Antibody Fv design against a Pseudomonadota ferredoxin

An asparagine set in a loop rich in glycine and cysteine marked the site on the target, a ferredoxin from Pseudomonadota. Ferredoxins are small iron-sulfur proteins that carry electrons. All structures and binding effects here were predicted by a model, and none was measured.

Target sequence: MAKLIFKTSEGDKETVLNKGERVLAAAYKLGLDADGFGECGGNCVCSTCHVFVEKGLELFPESTPAEEDLLDTVFTYQENSRLACQLMLKEETDEVIIELPSA

Starting Fv: VH: EVQLQQSGAELVRPGALVKLSCKASGFTYSAIIIHWVKQRPEQGLEWIGWISPARGTTIYDPRFRGKASITADTSSNTAYLQLSSLTSEDAAVYYCATFNFFDTPATFYWGQGTTLTVSA VL: DIQMTQSPSSLFASLGGKVTITCKASQDIGNNIAWFQHKPGKGPRLLIHYASALEPGIPSRFSGSGSGRDYSFSISNLEPEDIATYYCLQDINGYTFGGGTKLEIK

The two are predicted to dock like this:
Amino acid sequence: MAKLIFKTSEGDKETVLNKGERVLAAAYKLGLDADGFGECGGNCVCSTCHVFVEKGLELFPESTPAEEDLLDTVFTYQENSRLACQLMLKEETDEVIIELPSA
Amino acid sequence: EVQLQQSGAELVRPGALVKLSCKASGFTYSAIIIHWVKQRPEQGLEWIGWISPARGTTIYDPRFRGKASITADTSSNTAYLQLSSLTSEDAAVYYCATFNFFDTPATFYWGQGTTLTVSA
Amino acid sequence: DIQMTQSPSSLFASLGGKVTITCKASQDIGNNIAWFQHKPGKGPRLLIHYASALEPGIPSRFSGSGSGRDYSFSISNLEPEDIATYYCLQDINGYTFGGGTKLEIK
Repeated sequence: MAKLIFKTSEGDKETVLNKGERVLAAAYKLGLDADGFGECGGNCVCSTCHVFVEKGLELFPESTPAEEDLLDTVFTYQENSRLACQLMLKEETDEVIIELPSA
Repeated sequence: EVQLQQSGAELVRPGALVKLSCKASGFTYSAIIIHWVKQRPEQGLEWIGWISPARGTTIYDPRFRGKASITADTSSNTAYLQLSSLTSEDAAVYYCATFNFFDTPATFYWGQGTTLTVSA
Repeated sequence: DIQMTQSPSSLFASLGGKVTITCKASQDIGNNIAWFQHKPGKGPRLLIHYASALEPGIPSRFSGSGSGRDYSFSISNLEPEDIATYYCLQDINGYTFGGGTKLEIK
């Protein structure tokens, strides 16, 4: 498991991320889906679950072509950009830090 | 617990139109995606498309464009599959399904299936 | 549009034997594949998700493996209850089933 911190425009939100869990599921548990975040429900056909992985990027699977195609359309893309629906924790760690893009 | 309740069996004539329903209940997330799947004995499972009842967004497999129309009632998370210009090729069992990636382990929920018979 | 090519389309096997079914994806799907058992008159039953993760209550004689584009599903020590059609499903983008494999046991 890991302590998962979401950095949002309204402050930090904290929960637990277990091995095999996806960051999108944790965001839903914290109610972060109210503004259209994760609109496609994890089907990887939209980019509304775009996040920045500030700490722990290496603990998630490498992006697939489907994820990369969607990220190519994101205006705020950075090297640590991922889709939260594709971030399934592979290994236990102390902490993972995810930043949500500002609206 | 997520449950999918499908409408009852249909017997229809060639050239007619039919509308099948699938109601999702017991969900814990703000959005749920309903998939429609066709099953014929010798053809296996064929994905038709999906809809988000909350958002109204739909996606179709190209093989079903012009045949299938997927709609939803956004207030009740009920999806509908409408099939037009029915032929013997449309006689099948139709399933609705939803996939919950967020259970540990991930879970898939299937409706009980709706049998569509097309009488010559 | 991710396509899943499942092989073979049908199998004949003996009780106690082993069968292997394969699915090839048209692109890397990152282990985002599930395997289902479907029997007439019942809804499909999830056996394996994420390529190799066995669902609770599923016997350990069912297994899955693979990576990238190439995935395998096996049933060992075949029993009469295993007569069914088996499907792979990619679950990363738009969900696509393989063509299915009908298993018959002599």

Binder residues carry the prefix H: (heavy chain) or L: (light chain), and target residues have no prefix. Numbering is sequential along each chain.

In the starting model, L:Tyr95 hydrogen-bonded to that asparagine, Asn43, and L:Asn93 to the backbone of Cys44, while L:Ile92 lay against Cys44, Thr64 and Gln86. L:Asn32 bonded to Arg22, L:Asp28 met Pro65 and L:Tyr50 rested on Met88. The heavy chain placed H:Arg55 against Glu39 and H:Phe102 against Ala25. Each trial was made on the current lead, initially this design, and compared with it.

Trial 1 combined H:p.Ser30Thr, H:p.Ile33Leu and L:p.Gly30Ser, and predicted binding was weaker. H:Ser30 had made no lasting contact, H:Ile33 had grazed Cys40 and Asn43, and L:Gly30 had just reached Thr64. The variant could not be placed reliably, so contacts did not explain the loss.

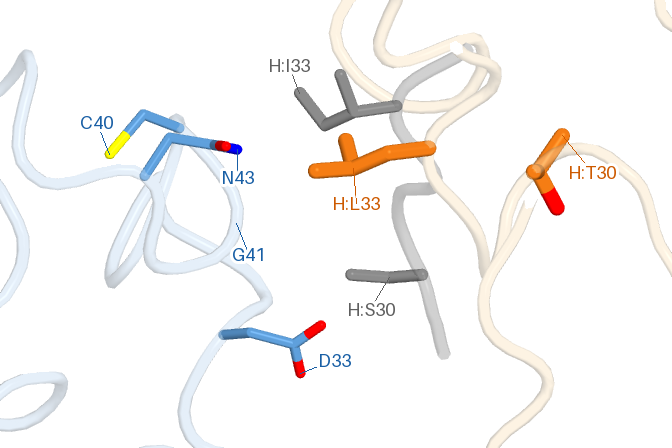
H:p.Ile33Leu and H:p.Ser30Thr laid onto the earlier pose, with old side chains gray, new ones orange, and target Asp33, Cys40, Gly41 and Asn43 blue. Dashes in these pictures mark polar contacts in a single prediction; only those that persist from model to model count as bonds in the text.

Trial 2, L:p.Tyr50Ile in CDR-L2, was predicted to be deleterious. The tyrosine had rested on Met88, and with isoleucine the pose became uncertain. A flat ring may suit the methionine better than a short, branched side chain.

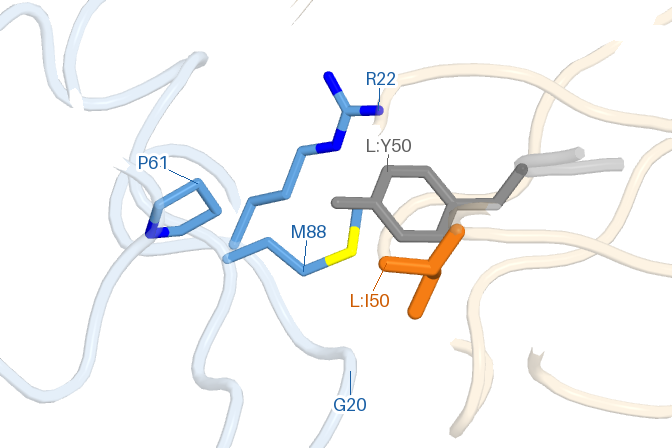
L:p.Tyr50Ile with Gly20, Arg22, Pro61 and Met88.

Trial 3 made L:p.Asn93Gly in CDR-L3, and predicted binding was much stronger. The asparagine's hydrogen bond to the Cys44 backbone gave way to one between the backbones of the glycine and Asn43. H:Arg55 also gained a bond to the Asp33 backbone, and H:Thr57 one to Glu39. Being small and flexible, glycine probably let the loops fit more closely. This variant became the current lead.

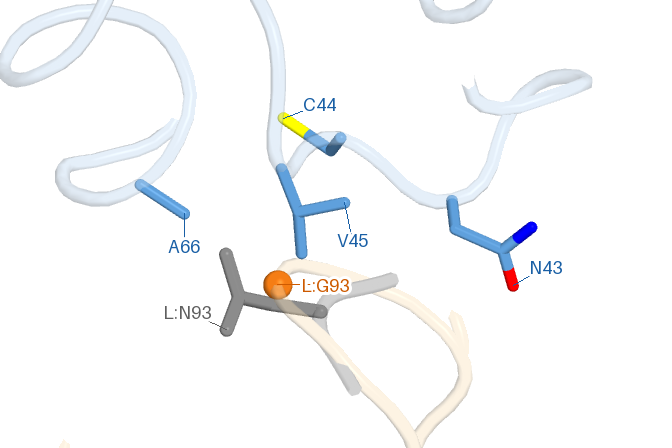
L:p.Asn93Gly with Asn43, Cys44, Val45 and Ala66.

Trial 4 brought H:p.Ser30Phe, H:p.Ala31Asn, H:p.Phe102Met and L:p.Ile92Val, a set predicted to be beneficial. Where alanine had only brushed Asp33, H:Asn31 hydrogen-bonded to Tyr28 and the backbones of Gly38 and Glu39, and through its own backbone to Asp33. An amide both donates and accepts hydrogen bonds, which suits exposed backbone. H:Phe30, unlike the serine, engaged Asp33 and Ala34. H:Met102 kept Ala25 and Tyr28 and added Lys29, while L:Val92 kept Cys44 but left Thr64 and Ala66. H:Phe101 gained contact with Leu24 and Tyr28, and H:Trp50 replaced L:Tyr95 in bonding to Asn43. No swap could be credited alone, and all four entered the current lead.

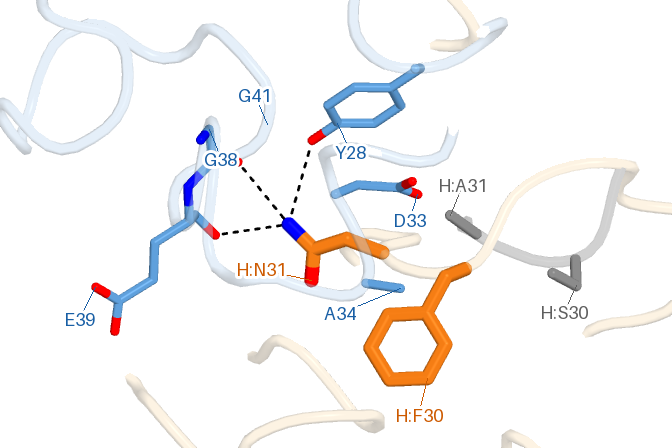
H:p.Ala31Asn and H:p.Ser30Phe with Tyr28, Asp33, Ala34, Gly38 and Glu39.

In trial 5, H:p.Phe101Ile in CDR-H3 weakened predicted binding. The ring had spanned Leu24, Ala25 and Tyr28 on a target helix and Gly41 in the loop. Isoleucine traded Ala25 and Gly41 for Arg22 and Cys85, and H:Asn31 left Tyr28 while gaining loop contacts. A broad nonpolar ring seemed to fill the space between helix and loop better.

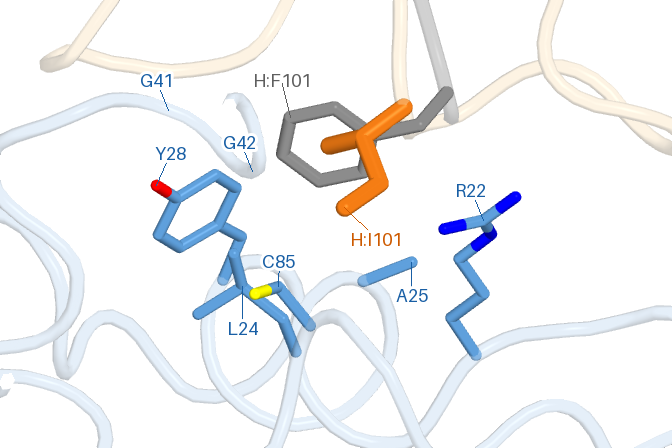
H:p.Phe101Ile with Arg22, Leu24, Ala25, Tyr28, Gly41 and Cys85.

Trial 6 joined H:p.Phe30Tyr, H:p.Ser52Tyr, L:p.Ile29Asn and L:p.Gly30Asn. Predicted binding was much weaker. H:Tyr52 reached Glu39, Cys40 and Val45, and L:Asn30 reached Pro61 and Glu62, both replacing faint contacts, while L:Asn29 stayed marginal. However, the pose shifted, H:Tyr30 came away from Asp33 and Ala34, and H:Asn31 lost its bonds to Tyr28 and Asp33. The added bulk may have displaced CDR-H1.

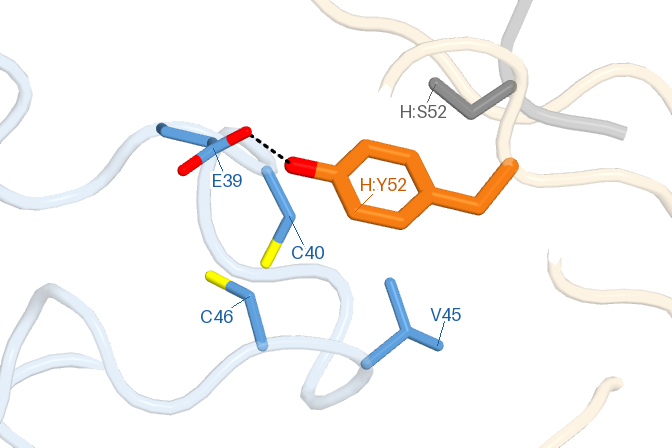
H:p.Ser52Tyr with Glu39, Cys40, Val45 and Cys46, the old binder laid onto the new pose.

Trial 7, comprising H:p.Phe30His, H:p.Asn31His, L:p.Asn32Gln and L:p.Gly94Ser, was predicted to be strongly deleterious. H:His30 and L:Gln32 still bonded to Asp33 and Gln86, respectively. H:His31 touched Tyr28 and Asp33 without the asparagine's hydrogen bonds, and L:Ser94 lacked the glycine's backbone bond to Asn43. H:Trp50 and L:Asp91 also stopped bonding to Asn43, so polar losses on both chains may have contributed.

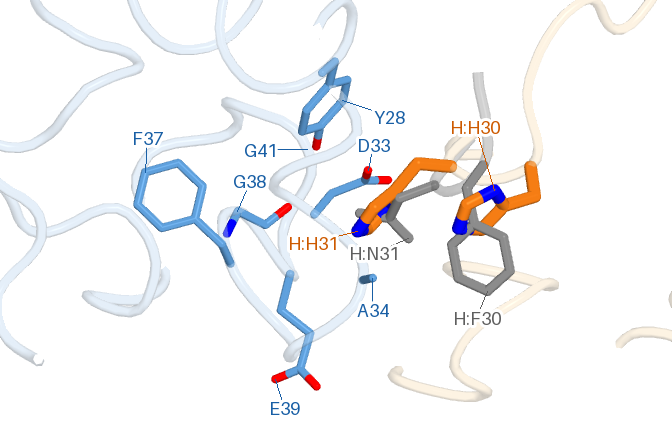
H:p.Asn31His and H:p.Phe30His with Tyr28, Asp33, Ala34, Gly38 and Glu39.

With H:p.Tyr29Val, H:p.Asn31Val and L:p.Asp28Asn in trial 8, predicted binding was far weaker. H:Val29 lost the tyrosine's contact with Tyr28, which H:Val31 only skimmed, and H:Phe30 left Asp33 and Ala34. L:Asn28 stayed on Pro65. Valine's side chain cannot hydrogen-bond, and a loosened CDR-H1 was the likeliest cause.

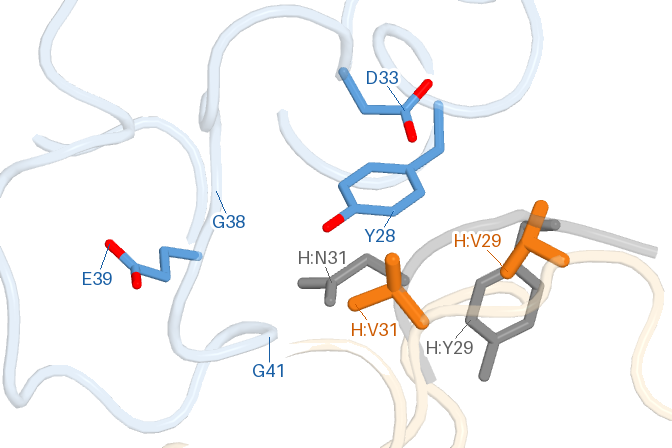
H:p.Asn31Val and H:p.Tyr29Val with Tyr28, Asp33, Gly38 and Glu39.

Trial 9 introduced H:p.Phe101Lys, L:p.Tyr50Lys and L:p.Tyr95Ile, which greatly weakened predicted binding. The replaced rings had lain against the Tyr28 helix, Met88 and Asn43, respectively. No dependable pose emerged, so the cost of putting charges on nonpolar patches remained only a possible explanation.

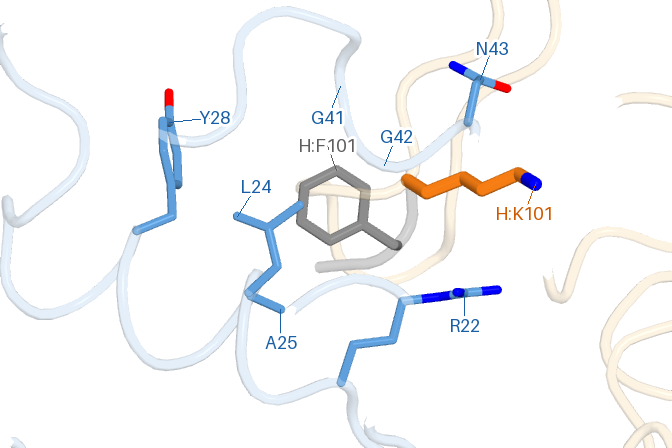
H:p.Phe101Lys with Arg22, Leu24, Ala25, Tyr28 and Gly41.

Trial 10 made H:p.Met102Phe, L:p.Ile33Leu, L:p.Gly93Gln and L:p.Gly94Leu, together predicted to be deleterious. H:Phe102 held Ala25 and Tyr28 but not Lys29, and L:Leu33 stayed off the target. L:Gln93 exchanged the backbone bond with Asn43 for contacts with Cys44 and Ala66, while L:Leu94 kept a bond to Asn43 and added Val45. Meanwhile, H:Tyr29 left Tyr28 and H:Phe30 left Asp33. A bulkier CDR-L3 may have gained contact at the heavy chain's expense.

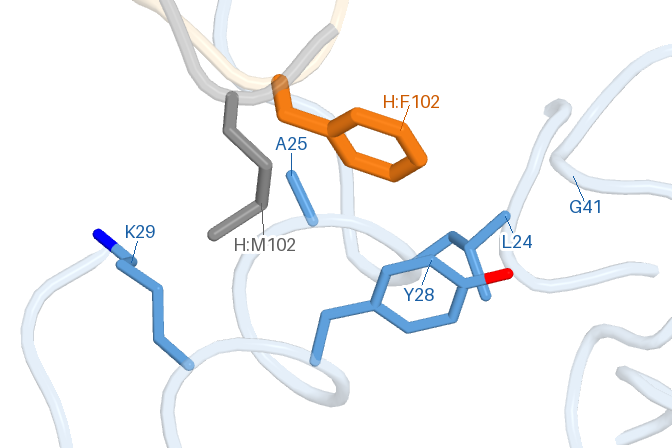
H:p.Met102Phe with Leu24, Ala25, Tyr28 and Lys29.

Trial 11 carried H:p.Asn31Ile, H:p.Ile33Tyr, H:p.Phe101Tyr and L:p.Asp28Tyr, and predicted binding was much weaker. H:Tyr33 added bonds to the backbones of Gly38, Glu39 and Gly41, and L:Tyr28 added contact with Thr64. But H:Ile31 disengaged, H:Tyr29 and H:Phe30 lost contacts, and H:Tyr101 turned from the helix toward Arg22 and Gly42. New bonds to the loop apparently could not replace the hold on the helix and Asp33.

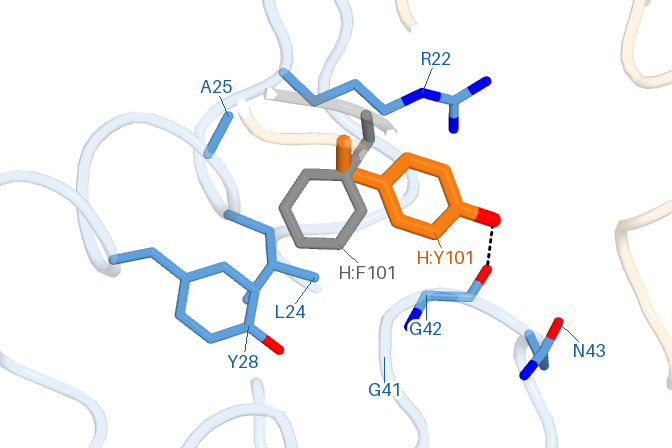
H:p.Phe101Tyr with Arg22, Leu24, Tyr28, Gly41 and Gly42.

In trial 12, H:p.Tyr29Phe, H:p.Ile59Met and L:p.Tyr50Phe gave weaker predicted binding. The phenylalanines preserved the contacts with Tyr28 and Met88, and H:Met59 met Val45 more fully. Elsewhere, H:Asn31 no longer pressed against Asp33, and L:Asn32 lost its bond to Gln86. Contacts at the swapped positions did not explain the result.

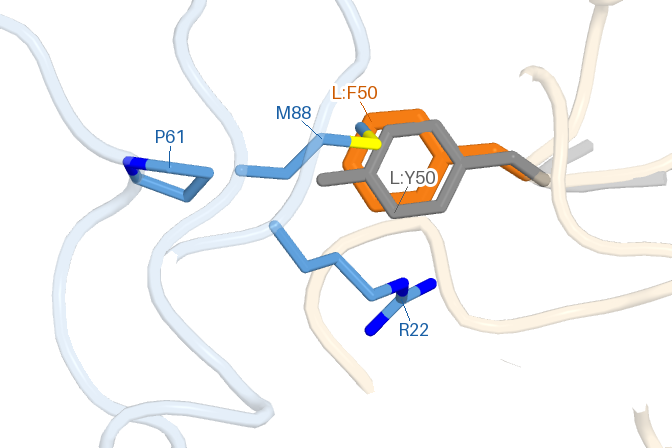
L:p.Tyr50Phe with Arg22, Pro61 and Met88.

Trial 13, H:p.Ala54Arg in CDR-H2, was predicted to be about neutral. Neither residue made a persistent contact with the target, so the added charge presumably had little to act on. The trial 4 design remained the current lead.

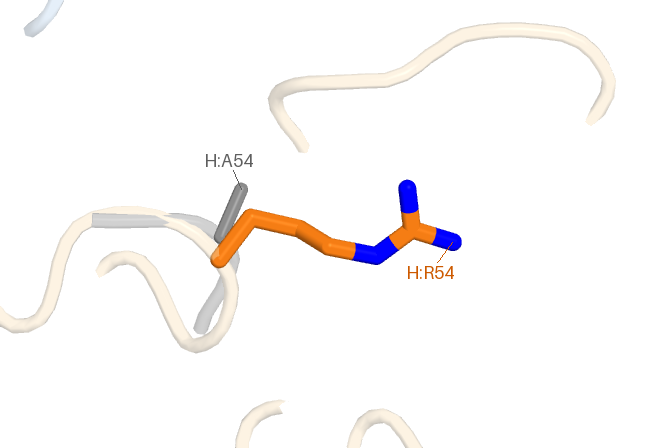
H:p.Ala54Arg, with no target residue near enough to draw.

Trial 14 combined H:p.Phe30Leu, H:p.Thr57Ile and H:p.Phe101Tyr, and was predicted to be strongly deleterious. H:Leu30 retained only the backbone bond to Asp33, and H:Ile57, like the threonine, hardly reached Glu39. H:Tyr101 kept Leu24 and Gly41 but lost Ala25 and Tyr28, and H:Asn31 lost its bonds to Tyr28 and Asp33. As in trial 11, a hydroxyl seemed to fit poorly at H:101, though neither trial isolated it.

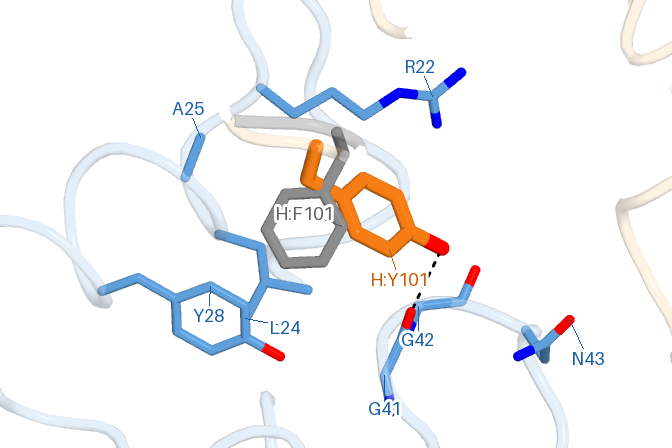
H:p.Phe101Tyr with Leu24, Ala25, Tyr28 and Gly41.

Trial 15 made H:p.Met102Ser, leaving predicted binding far weaker. Methionine had stretched along Ala25, Tyr28 and Lys29, whereas serine held none of them. The bonds from H:Trp50 to Asn43 and L:Asn32 to Gln86 also disappeared. Since phenylalanine had reached this helix too, the position appeared to need a large nonpolar side chain.

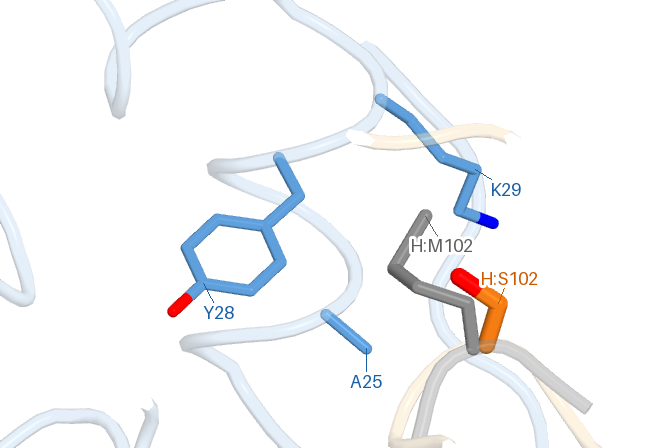
H:p.Met102Ser with Ala25, Tyr28 and Lys29.

Trial 16 brought H:p.Phe30Met, H:p.Asn31Gly, H:p.Ile33Pro and L:p.Asp28Tyr. Predicted binding was weaker. H:Pro33 preserved the contacts with Cys40 and Gly41, L:Tyr28 added Thr64, H:His35 met Asn43, and H:Arg55 formed a salt bridge with Glu39. H:Met30 and H:Gly31 both fell out of steady contact, which, along with hydrogen bonds lost elsewhere, probably outweighed those gains.

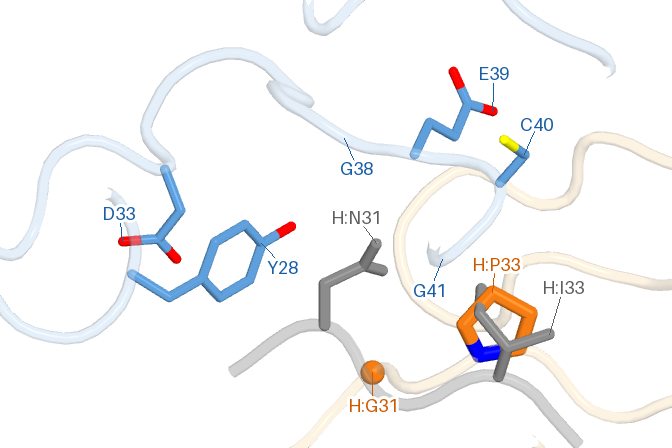
H:p.Asn31Gly and H:p.Ile33Pro with Tyr28, Asp33, Glu39, Cys40 and Gly41.

Trial 17 joined H:p.Ile33Leu, H:p.Ala54Arg and H:p.Thr104Val, and predicted binding was stronger. H:Leu33 kept Cys40 and exchanged Gly41 for Asn43. H:Val104 lay against Gly20 and Glu21 in place of threonine's hydrogen bond to Glu21. H:His35 gained a bond to Asn43 and H:Asn31 settled against Gly38 and Glu39, although H:Phe30 left Asp33 and Ala34. H:Arg54 stayed off the target and had been neutral alone, suggesting that the gain came from a better fit at one or both of the other positions. All three swaps were kept.

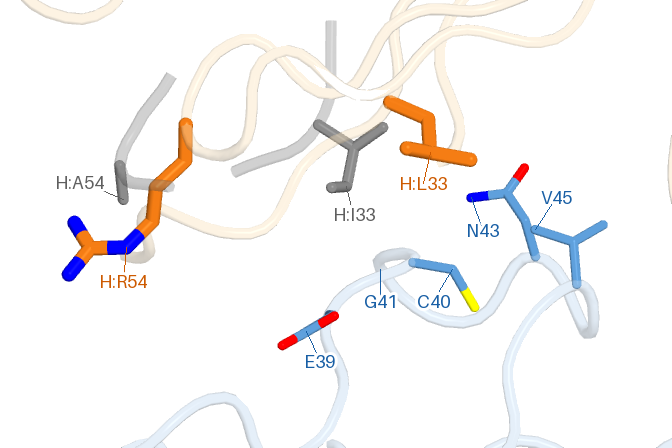
H:p.Ile33Leu and H:p.Ala54Arg with Glu39, Cys40, Gly41, Asn43 and Val45.

The trial 17 design was the best overall, with a confidently modelled interface and much stronger predicted binding than the start. It carried H:p.Ser30Phe, H:p.Ala31Asn, H:p.Ile33Leu, H:p.Ala54Arg, H:p.Phe102Met, H:p.Thr104Val, L:p.Ile92Val and L:p.Asn93Gly.

Final Fv: VH: EVQLQQSGAELVRPGALVKLSCKASGFTYFNILIHWVKQRPEQGLEWIGWISPRRGTTIYDPRFRGKASITADTSSNTAYLQLSSLTSEDAAVYYCATFNFMDVPATFYWGQGTTLTVSA VL: DIQMTQSPSSLFASLGGKVTITCKASQDIGNNIAWFQHKPGKGPRLLIHYASALEPGIPSRFSGSGSGRDYSFSISNLEPEDIATYYCLQDVGGYTFGGGTKLEIK

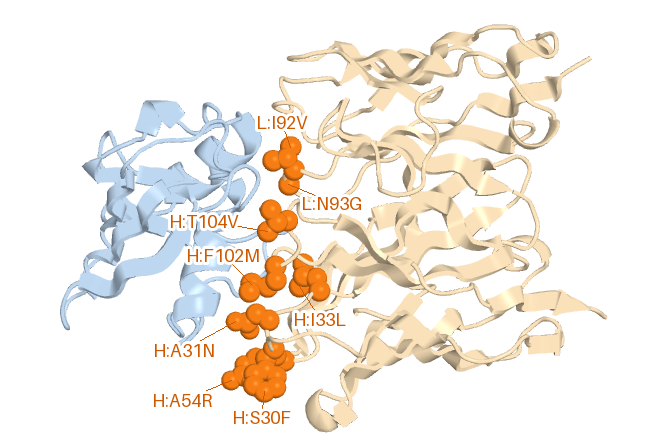
The whole final complex, with the target pale blue, the binder pale orange and side chains that differ from the start as orange spheres.

The predictions favored a binder that held both the helix around Tyr28 and the loop from Gly38 to Val45. On the helix, they preferred a nonpolar ring at H:101 and a long hydrophobic side chain at H:102, each supported by a single swap. Asparagine at H:31 linked Tyr28 to the loop, and every variant that replaced it had weaker predicted binding, though always with other swaps present. At the loop, glycine at L:93 gave the clearest gain, pairing with the target backbone at Asn43 and finally at Cys44. Around it, H:Leu33, H:Trp50, H:Phe99 and L:Val92 supplied nonpolar contact, H:His35 bonded to Asn43, and H:Arg55 paired with Glu39. Tyrosine at L:50 was preferred against Met88.

The predictions disfavored a small polar residue at H:102 and isoleucine at H:101 or L:50. Less directly, they argued against a charge or hydroxyl at H:101, larger residues at L:93 and L:94, and bulky additions that won local contacts while drawing the heavy chain away from Tyr28.